# Substitutions in a minibinder for a Streptomyces GntR-type protein

The starting design is a 63-residue minibinder with three helices, and modelling finds no settled way for it to sit on its target, an HTH gntR-type domain-containing protein from Streptomyces. Every structure and outcome here comes from computation, not from measurement.

Target sequence: MIEIDRDSITPMYVQLASALRERIRRGEIPVGRRIPSHYELEQETGGAVSRRTIKSAIEVLATEGIVQGVQGKGVFVIALPEHPPADPSEGDESAD

Starting design: MEQREIAEKIDNRYQEKGQADEAFYRRILRNLEERAEEARQDDDEDFASFLEAQAEFFRERLQ

Folding the sequences together gives this model.
Amino acid sequence: MIEIDRDSITPMYVQLASALRERIRRGEIPVGRRIPSHYELEQETGGAVSRRTIKSAIEVLATEGIVQGVQGKGVFVIALPEHPPADPSEGDESAD
Amino acid sequence: MEQREIAEKIDNRYQEKGQADEAFYRRILRNLEERAEEARQDDDEDFASFLEAQAEFFRERLQ
């Protein structure tokens, strides 16, 4: 379930990219796993985003090195997002 | 020829981050093998072969 705020100054594709990035950071979609399809993402946002918005969100994550599209196979998580600097006390590897 | 493109990108990213350890590789390998088996059970031979190629990459690194 992904909440998109249509009235925010933050573009919807940025909001969607952020939601997916956090799911990946939390281990809900492990590295090596396929992210939800365009159809599934439309359903998870309650139809709030277009396919073009979804493509733009995926491109943000791909530019960040977090996902990679493979023709005919889908879009795969290839790295966890880098945290904003610093939780230096974080000894906990959440993706184990 | 089914490539190990996803596995190579994962390896490169985690090598760059200094986070490519054996426990991580074993977890990724296990996940890929499970997904490949599920794909074969669904008769999705092309996807299963793709996932097996990724798994083989990590298997080689762990041996």

Substituted residues always belong to the binder, and each mutant is built on the best design so far and compared with it.

## Lysine 9 to alanine

Lys9 lies in helix 1 and, with the binder's position unresolved, has no assignable contacts. Is the alanine mutant predicted to bind better, worse or the same?

Result: Better, and the substitution is kept. The binder now settles on the target, with Ala9 against target Ile78. A small nonpolar side chain probably suits that hydrophobic neighbour more than a long, charged one.

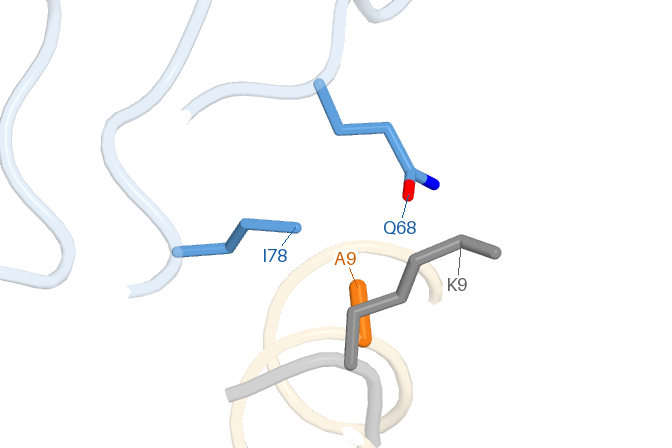
Lysine 9 to alanine near target Gln68 and Ile78, with the old side chain gray, the new one orange and target residues blue. Throughout, dashed lines are the polar contacts of just the one model drawn; the text goes by what most predictions agree on, which may be fewer bonds.

## Arginine 13 to proline

Arg13, in helix 1, rests against target Gly65, Ile78 and Ala79. With proline here, does the modelled binder hold on as well as before?

Result: No, it is predicted to hold on far less well, and Arg13 stays. No reliable binding arrangement emerges. Proline lacks a backbone NH and likely distorts the helix where it meets the target.

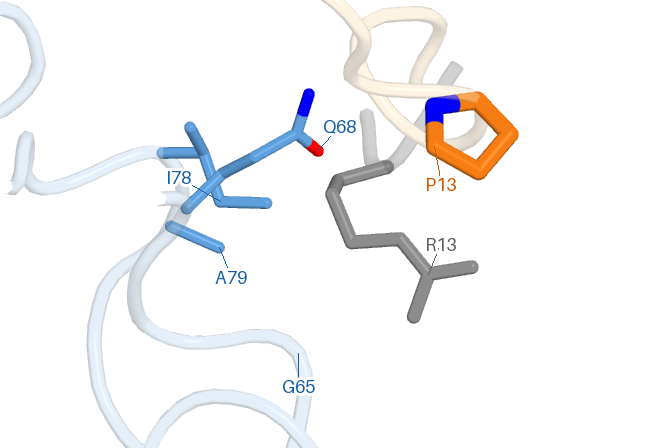
Arginine 13 to proline, overlaid on the earlier pose, with target Gly65, Gln68, Ile78 and Ala79.

## Arginine 35 to methionine

Arg35, in helix 2, leans on target Arg33, putting two positive charges close together. Which way does methionine shift the predicted affinity?

Result: Upward, and this mutant becomes the best design so far. Met35 still lies against target Arg33, which gains a salt bridge with binder Glu38. Methionine probably helps by preserving the packing while removing the repulsion.

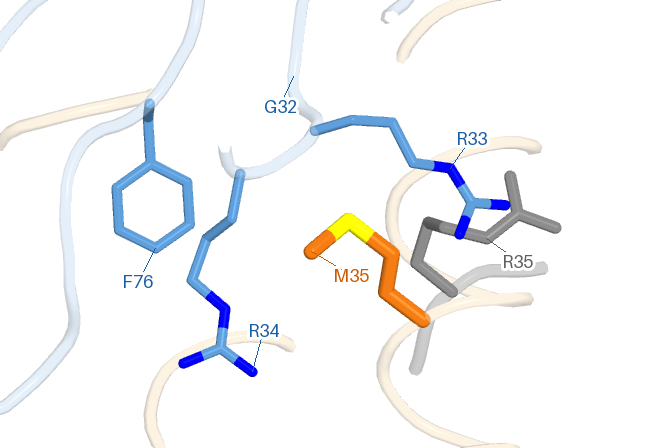
Arginine 35 to methionine, with target Gly32, Arg33, Arg34 and Phe76.

## Glutamate 5 to lysine, arginine 13 to serine, isoleucine 28 to valine

In helix 1, Glu5 hydrogen-bonds to target Gln68, while Arg13 bonds to the backbone of target Gly65 and lies against Gly65, Ile78 and Ala79. Ile28, in helix 2, contacts target Val31. What is the verdict on changing all three?

Result: Neutral. Predicted binding is about the same, and none is kept. Lys5 only grazes target Gln68, Ser13 grazes Ile78 and Ala79, and Val28 maintains the Val31 contact. Both hydrogen bonds appear dispensable, at least in this combination.

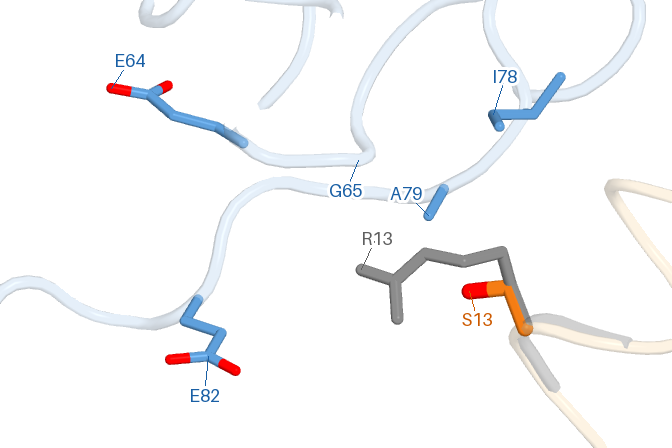
Arginine 13 to serine, with target Glu64, Gly65, Ile78, Ala79 and Glu82.

## Tyrosine 14 to histidine

Tyr14, in helix 1, touches target Val31 and Ala79 and hydrogen-bonds to the backbone of target Leu80. What would you expect histidine to do to binding strength?

Result: Probably little, as the prediction hardly moves, and Tyr14 stays for now. His14 retains only the contact with target Ala79, which suggests that a smaller ring is enough here.

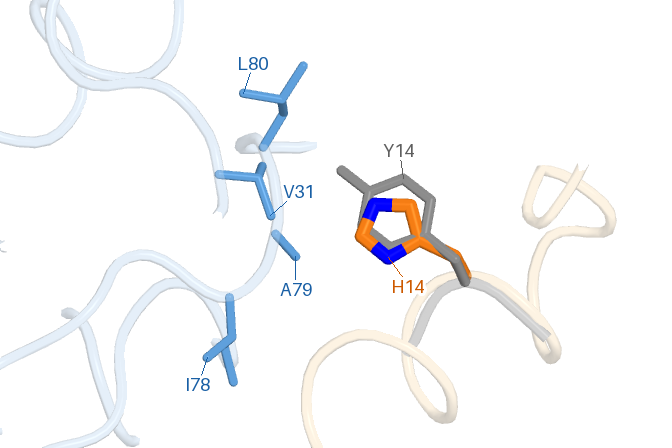
Tyrosine 14 to histidine, with target Val31, Ile78, Ala79 and Leu80.

## Leucine 32 to glutamate, methionine 35 to leucine, aspartate 46 to arginine

In helix 2, Leu32 brushes target Gly32 and Met35 lies against target Arg33. Asp46, in helix 3, forms a salt bridge with target Lys73. Do these substitutions improve or worsen predicted binding?

Result: They worsen it and are dropped. Glu32 presses on target Gly32 and Leu35 still meets Arg33, but Arg46 finds no lasting partner. Reversing the charge facing target Lys73 is a plausible cause, though no mutant isolates it.

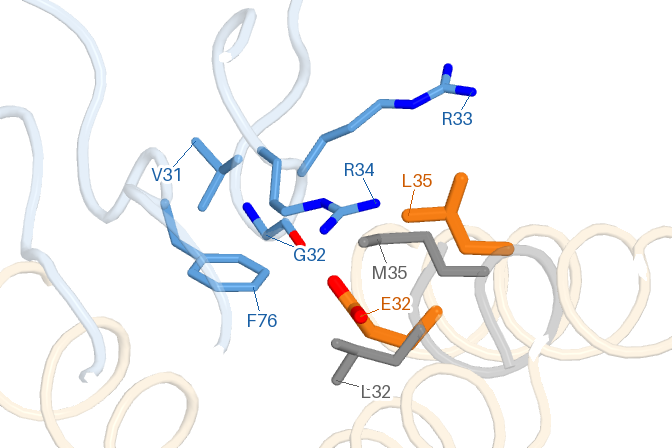
Methionine 35 to leucine and leucine 32 to glutamate, with target Val31, Gly32, Arg33, Arg34 and Phe76.

## Glutamate 5 to glutamine

Glu5, near the start of helix 1, hydrogen-bonds to target Gln68. Is its uncharged counterpart better, worse or the same for predicted binding?

Result: About the same, so the best design so far stands. Gln5 loses the bond and only skims target Gln68 and Val70. That bond seems to contribute little, perhaps because water can replace it.

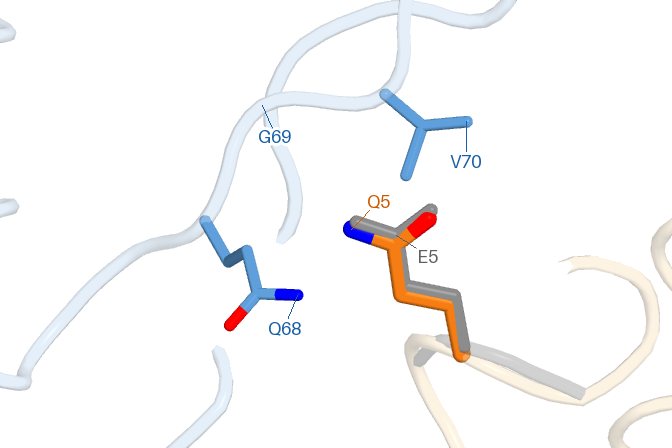
Glutamate 5 to glutamine, with target Gln68, Gly69 and Val70.

## Glutamate 5 to serine

Serine is much shorter than Glu5, which reaches target Gln68 with a hydrogen bond. Does this mutant hold on as well in the model?

Result: Yes, about as well, but it is not adopted. Ser5 makes only glancing contact with target Gln68 and Val70. Neither length nor charge appears to matter much here.

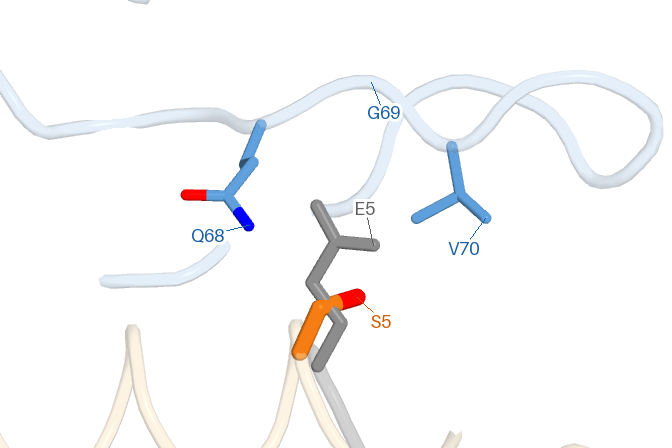
Glutamate 5 to serine, with target Gln68, Gly69 and Val70.

## Glutamate 5 to glutamine, tyrosine 14 to histidine, glutamate 22 to arginine

Glu5 bonds to target Gln68, and Tyr14 meets target Val31, Ala79 and the Leu80 backbone. Glu22, in helix 2, has no persistent target contact. In which direction does the trio move predicted affinity?

Result: Upward, and all three are carried forward. Gln5 skims target Gln68, Gly69 and Val70, His14 rests on Ala79, and Arg22 stays clear of the target. The first two substitutions are neutral alone, so the gain may come from Arg22 or from the combination. The contacts do not explain it.

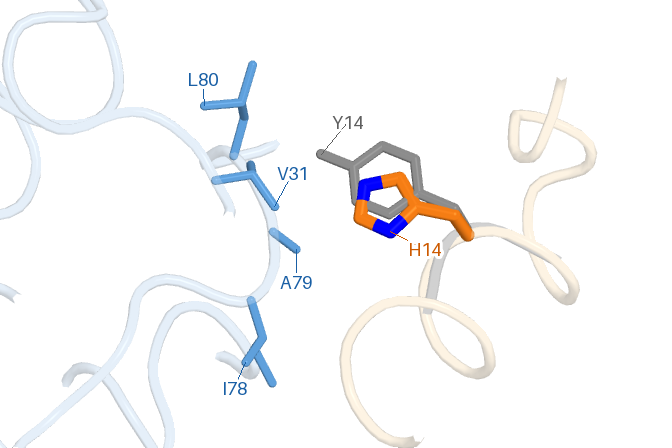
Tyrosine 14 to histidine, with target Val31, Ile78, Ala79 and Leu80.

## Asparagine 12 to arginine

Asn12 sits in helix 1 without a regular partner on the target. What is the verdict on arginine?

Result: Unfavourable, with weaker predicted binding, so Asn12 stays. Arg12 has no partner either, yet contacts vanish elsewhere: binder Asn31 loses its packing and Glu34 its salt bridge with target Arg33, and binder Phe47 leaves target Lys73. The binder may shift as a whole, for reasons that are unclear.

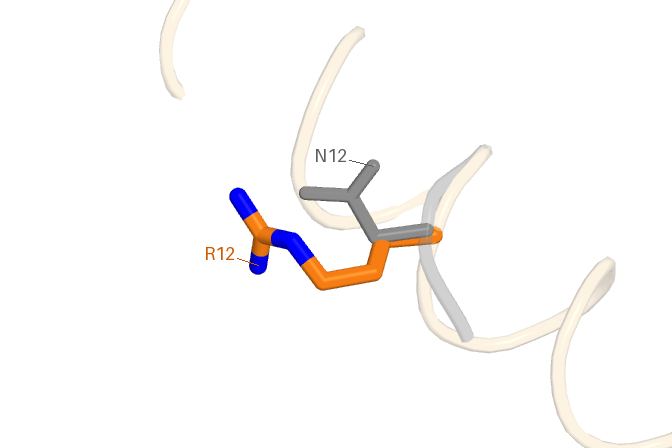
Asparagine 12 to arginine, with the old binder overlaid on the new pose and no target residue near enough to draw.

## Glutamine 5 to arginine, arginine 13 to valine, isoleucine 28 to arginine

Gln5 lightly touches target Gln68, Gly69 and Val70. Arg13 bonds to the backbone of target Gly65 and contacts Gly65 and Ala79, and Ile28 lies against target Val31. What should these substitutions do to binding strength?

Result: Weaken it greatly, according to the prediction, and none is kept. The model can no longer place the binder with confidence. Arg28 may put a charge against hydrophobic target Val31, and valine is a poor helix former at position 13, but their effects cannot be separated.

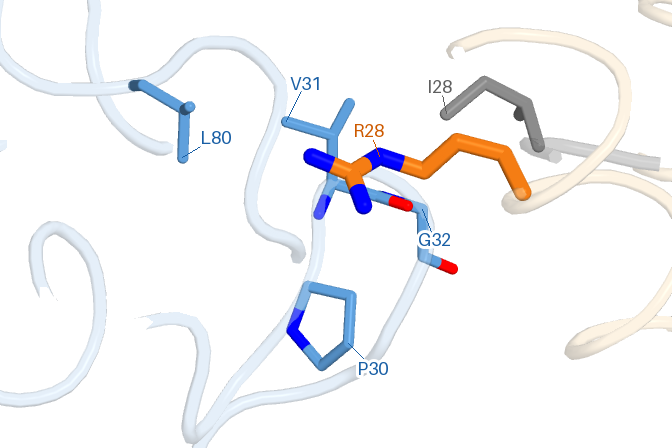
Isoleucine 28 to arginine, overlaid on the earlier pose, with target Pro30, Val31, Gly32 and Leu80.

## Glutamate 56 to glutamine

Glu56, in helix 3, makes no sustained contact with the target. Does removing its charge improve or worsen predicted binding?

Result: Neither; it looks neutral, and Glu56 stays. Gln56 is likewise away from the interface, which probably explains the tolerance. Binder Asn31 stops packing against target Arg33, at no evident cost.

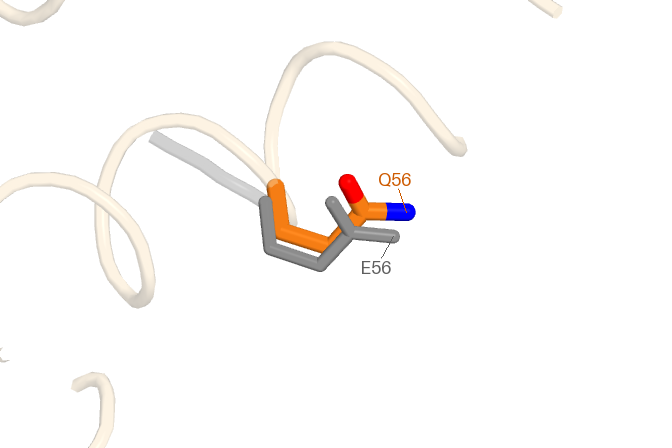
Glutamate 56 to glutamine, with no target residue near enough to draw.

## Isoleucine 10 to glutamine

Ile10, in helix 1, nestles against target Val31 and Ile78. Is glutamine predicted to be better, worse or the same?

Result: Far worse, so Ile10 is retained. The mutant has no dependable position on the target. A polar amide between two hydrophobic side chains would likely give up water without gaining hydrogen bonds in return.

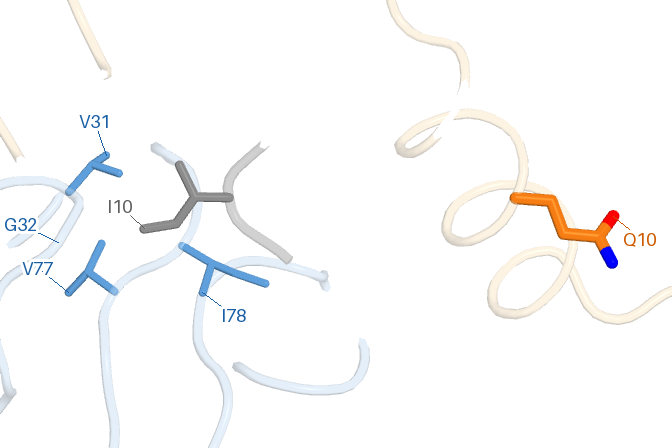
Isoleucine 10 to glutamine, overlaid on the earlier pose, with target Val31, Gly32, Val77 and Ile78.

## Histidine 14 to aspartate

His14, in helix 1, rests on target Ala79. Does the modelled binder hold on as well with aspartate?

Result: No, its predicted hold is far weaker, and His14 stays. The model no longer settles on a complex. Tyrosine and histidine both offer target Ala79 a ring, whereas short, charged aspartate is probably ill suited to covering this nonpolar spot.

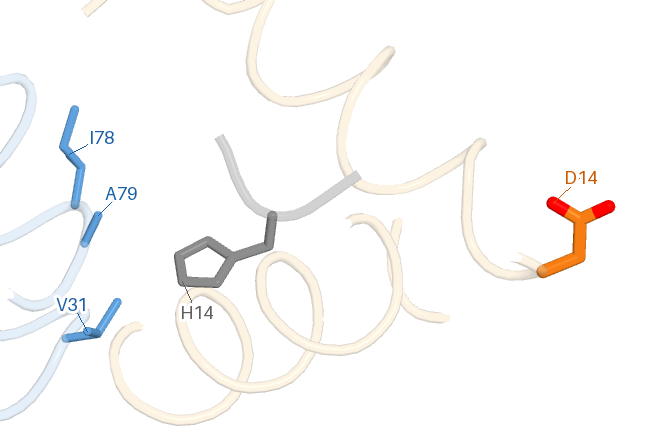
Histidine 14 to aspartate, overlaid on the earlier pose, with target Val31, Ile78 and Ala79.

## Alanine 9 to glycine

The methyl group of Ala9, in helix 1, touches target Ile78. Which way does removing it shift predicted affinity?

Result: Sharply downward, and Ala9 is retained. The binder's placement becomes uncertain. Glycine removes the side-chain contact and probably loosens the helix. Since lysine also fares poorly, this position seems to need a small but real nonpolar side chain.

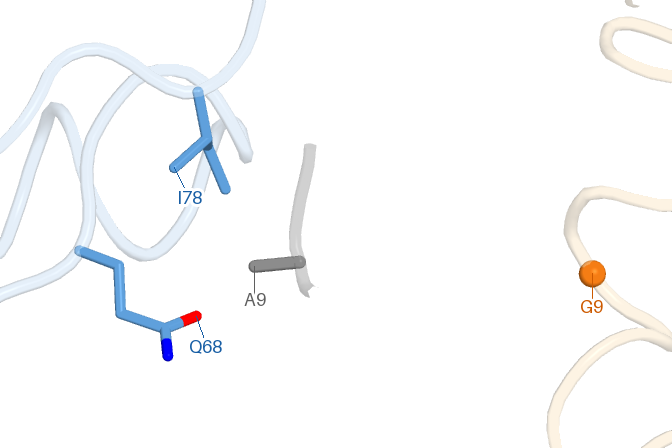
Alanine 9 to glycine, overlaid on the earlier pose, with target Gln68 and Ile78.

## Leucine 51 to serine

Leu51, in helix 3, just reaches target Phe76. What is the verdict on serine?

Result: Favourable. Predicted binding improves, and Ser51 is carried forward. It has no steady contact itself, but binder Asn31, Leu32 and Met35 gain packing against target Pro30, Gly32 and Phe76, respectively. Meanwhile, binder Arg13 stops packing against target Gly65, and Met35 leaves target Arg34. The smaller side chain may let helix 2 settle differently.

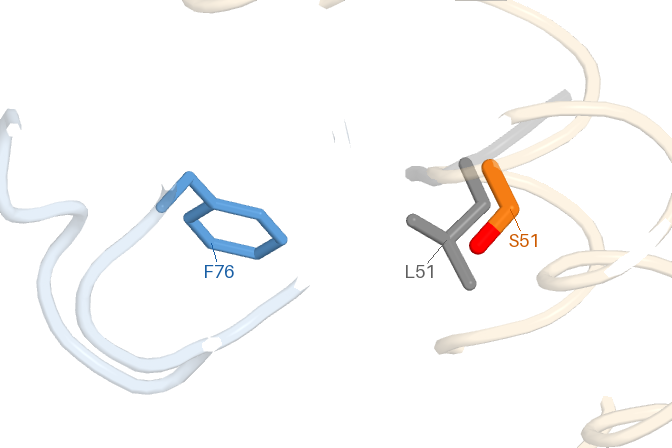
Leucine 51 to serine, with target Phe76.

## Arginine 27 to glutamate, isoleucine 28 to methionine, glutamate 34 to glutamine

All three lie in helix 2. Arg27 has no consistent target contact, Ile28 meets target Val31, and Glu34 brushes target Arg33. What would you expect the substitutions to do to binding strength?

Result: Strengthen it, the model predicts, and all three are kept. Glu27, Met28 and Gln34 behave much like their predecessors. Elsewhere, binder Arg13 gains packing against target Ile78, binder Lys17 bonds to the backbone of target Leu80, and the backbone of binder Asn31 bonds to target Arg33. The three contacts gained with Ser51 disappear. A small repositioning may underlie the gain, but no single substitution can take the credit.

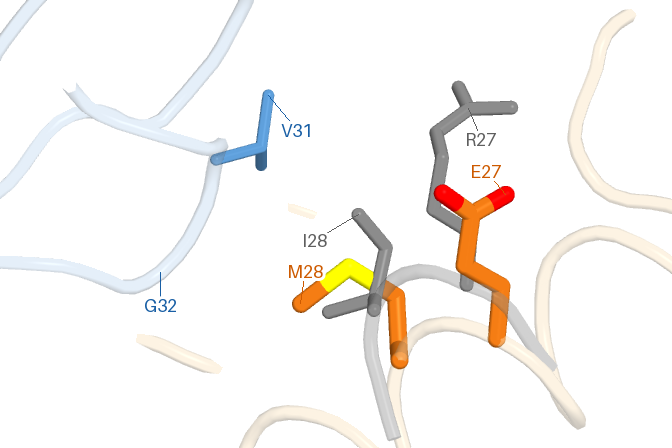
Isoleucine 28 to methionine and arginine 27 to glutamate, with target Val31 and Gly32.

## What this target wants from a binder

That mutant is the best design overall, with a confidently modelled interface and far better predicted binding than the start.

Final design: MEQRQIAEAIDNRHQEKGQADRAFYREMLRNLEQMAEEARQDDDEDFASFSEAQAEFFRERLQ

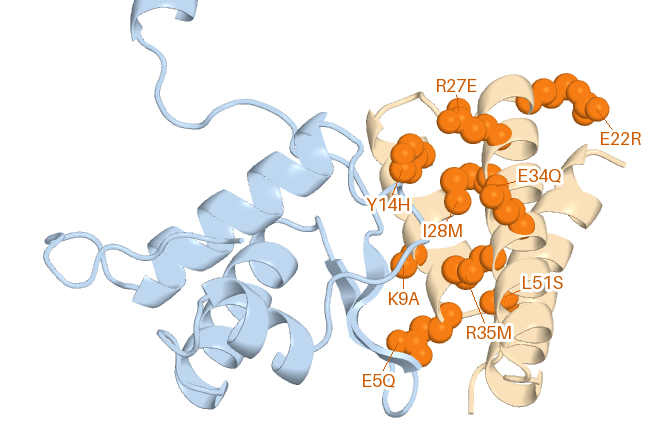
The final complex, with the target pale blue, the binder pale orange and side chains that differ from the start as orange spheres.

The predictions favor a nonpolar face on helix 1 around target Ile78, formed by binder Ile6, Ala9 and Ile10. Position 9 suits alanine, position 10 a hydrophobic side chain, and position 14 a ring over target Ala79. Binder Arg13 and Lys17 add hydrogen bonds to the target backbone, although Arg13's seems optional.

On helix 2, they favor a hydrophobic residue at 28 against target Val31. Target Arg33 is met by uncharged Met35, acidic Glu38 and hydrogen bonds from Asn31. On helix 3, binder Phe47 and Phe50 cover target Lys73 and Phe76, Asp46 pairs with Lys73, and serine is preferred to leucine at 51. Positions 5 and 56 tolerate the single substitutions tried.

The predictions disfavor lysine or glycine at 9, glutamine at 10, arginine at 12, proline at 13, aspartate at 14 and a positive charge at 35. Valine at 13 and arginine at 28 or 46 are also suspect, though each appears only alongside other substitutions.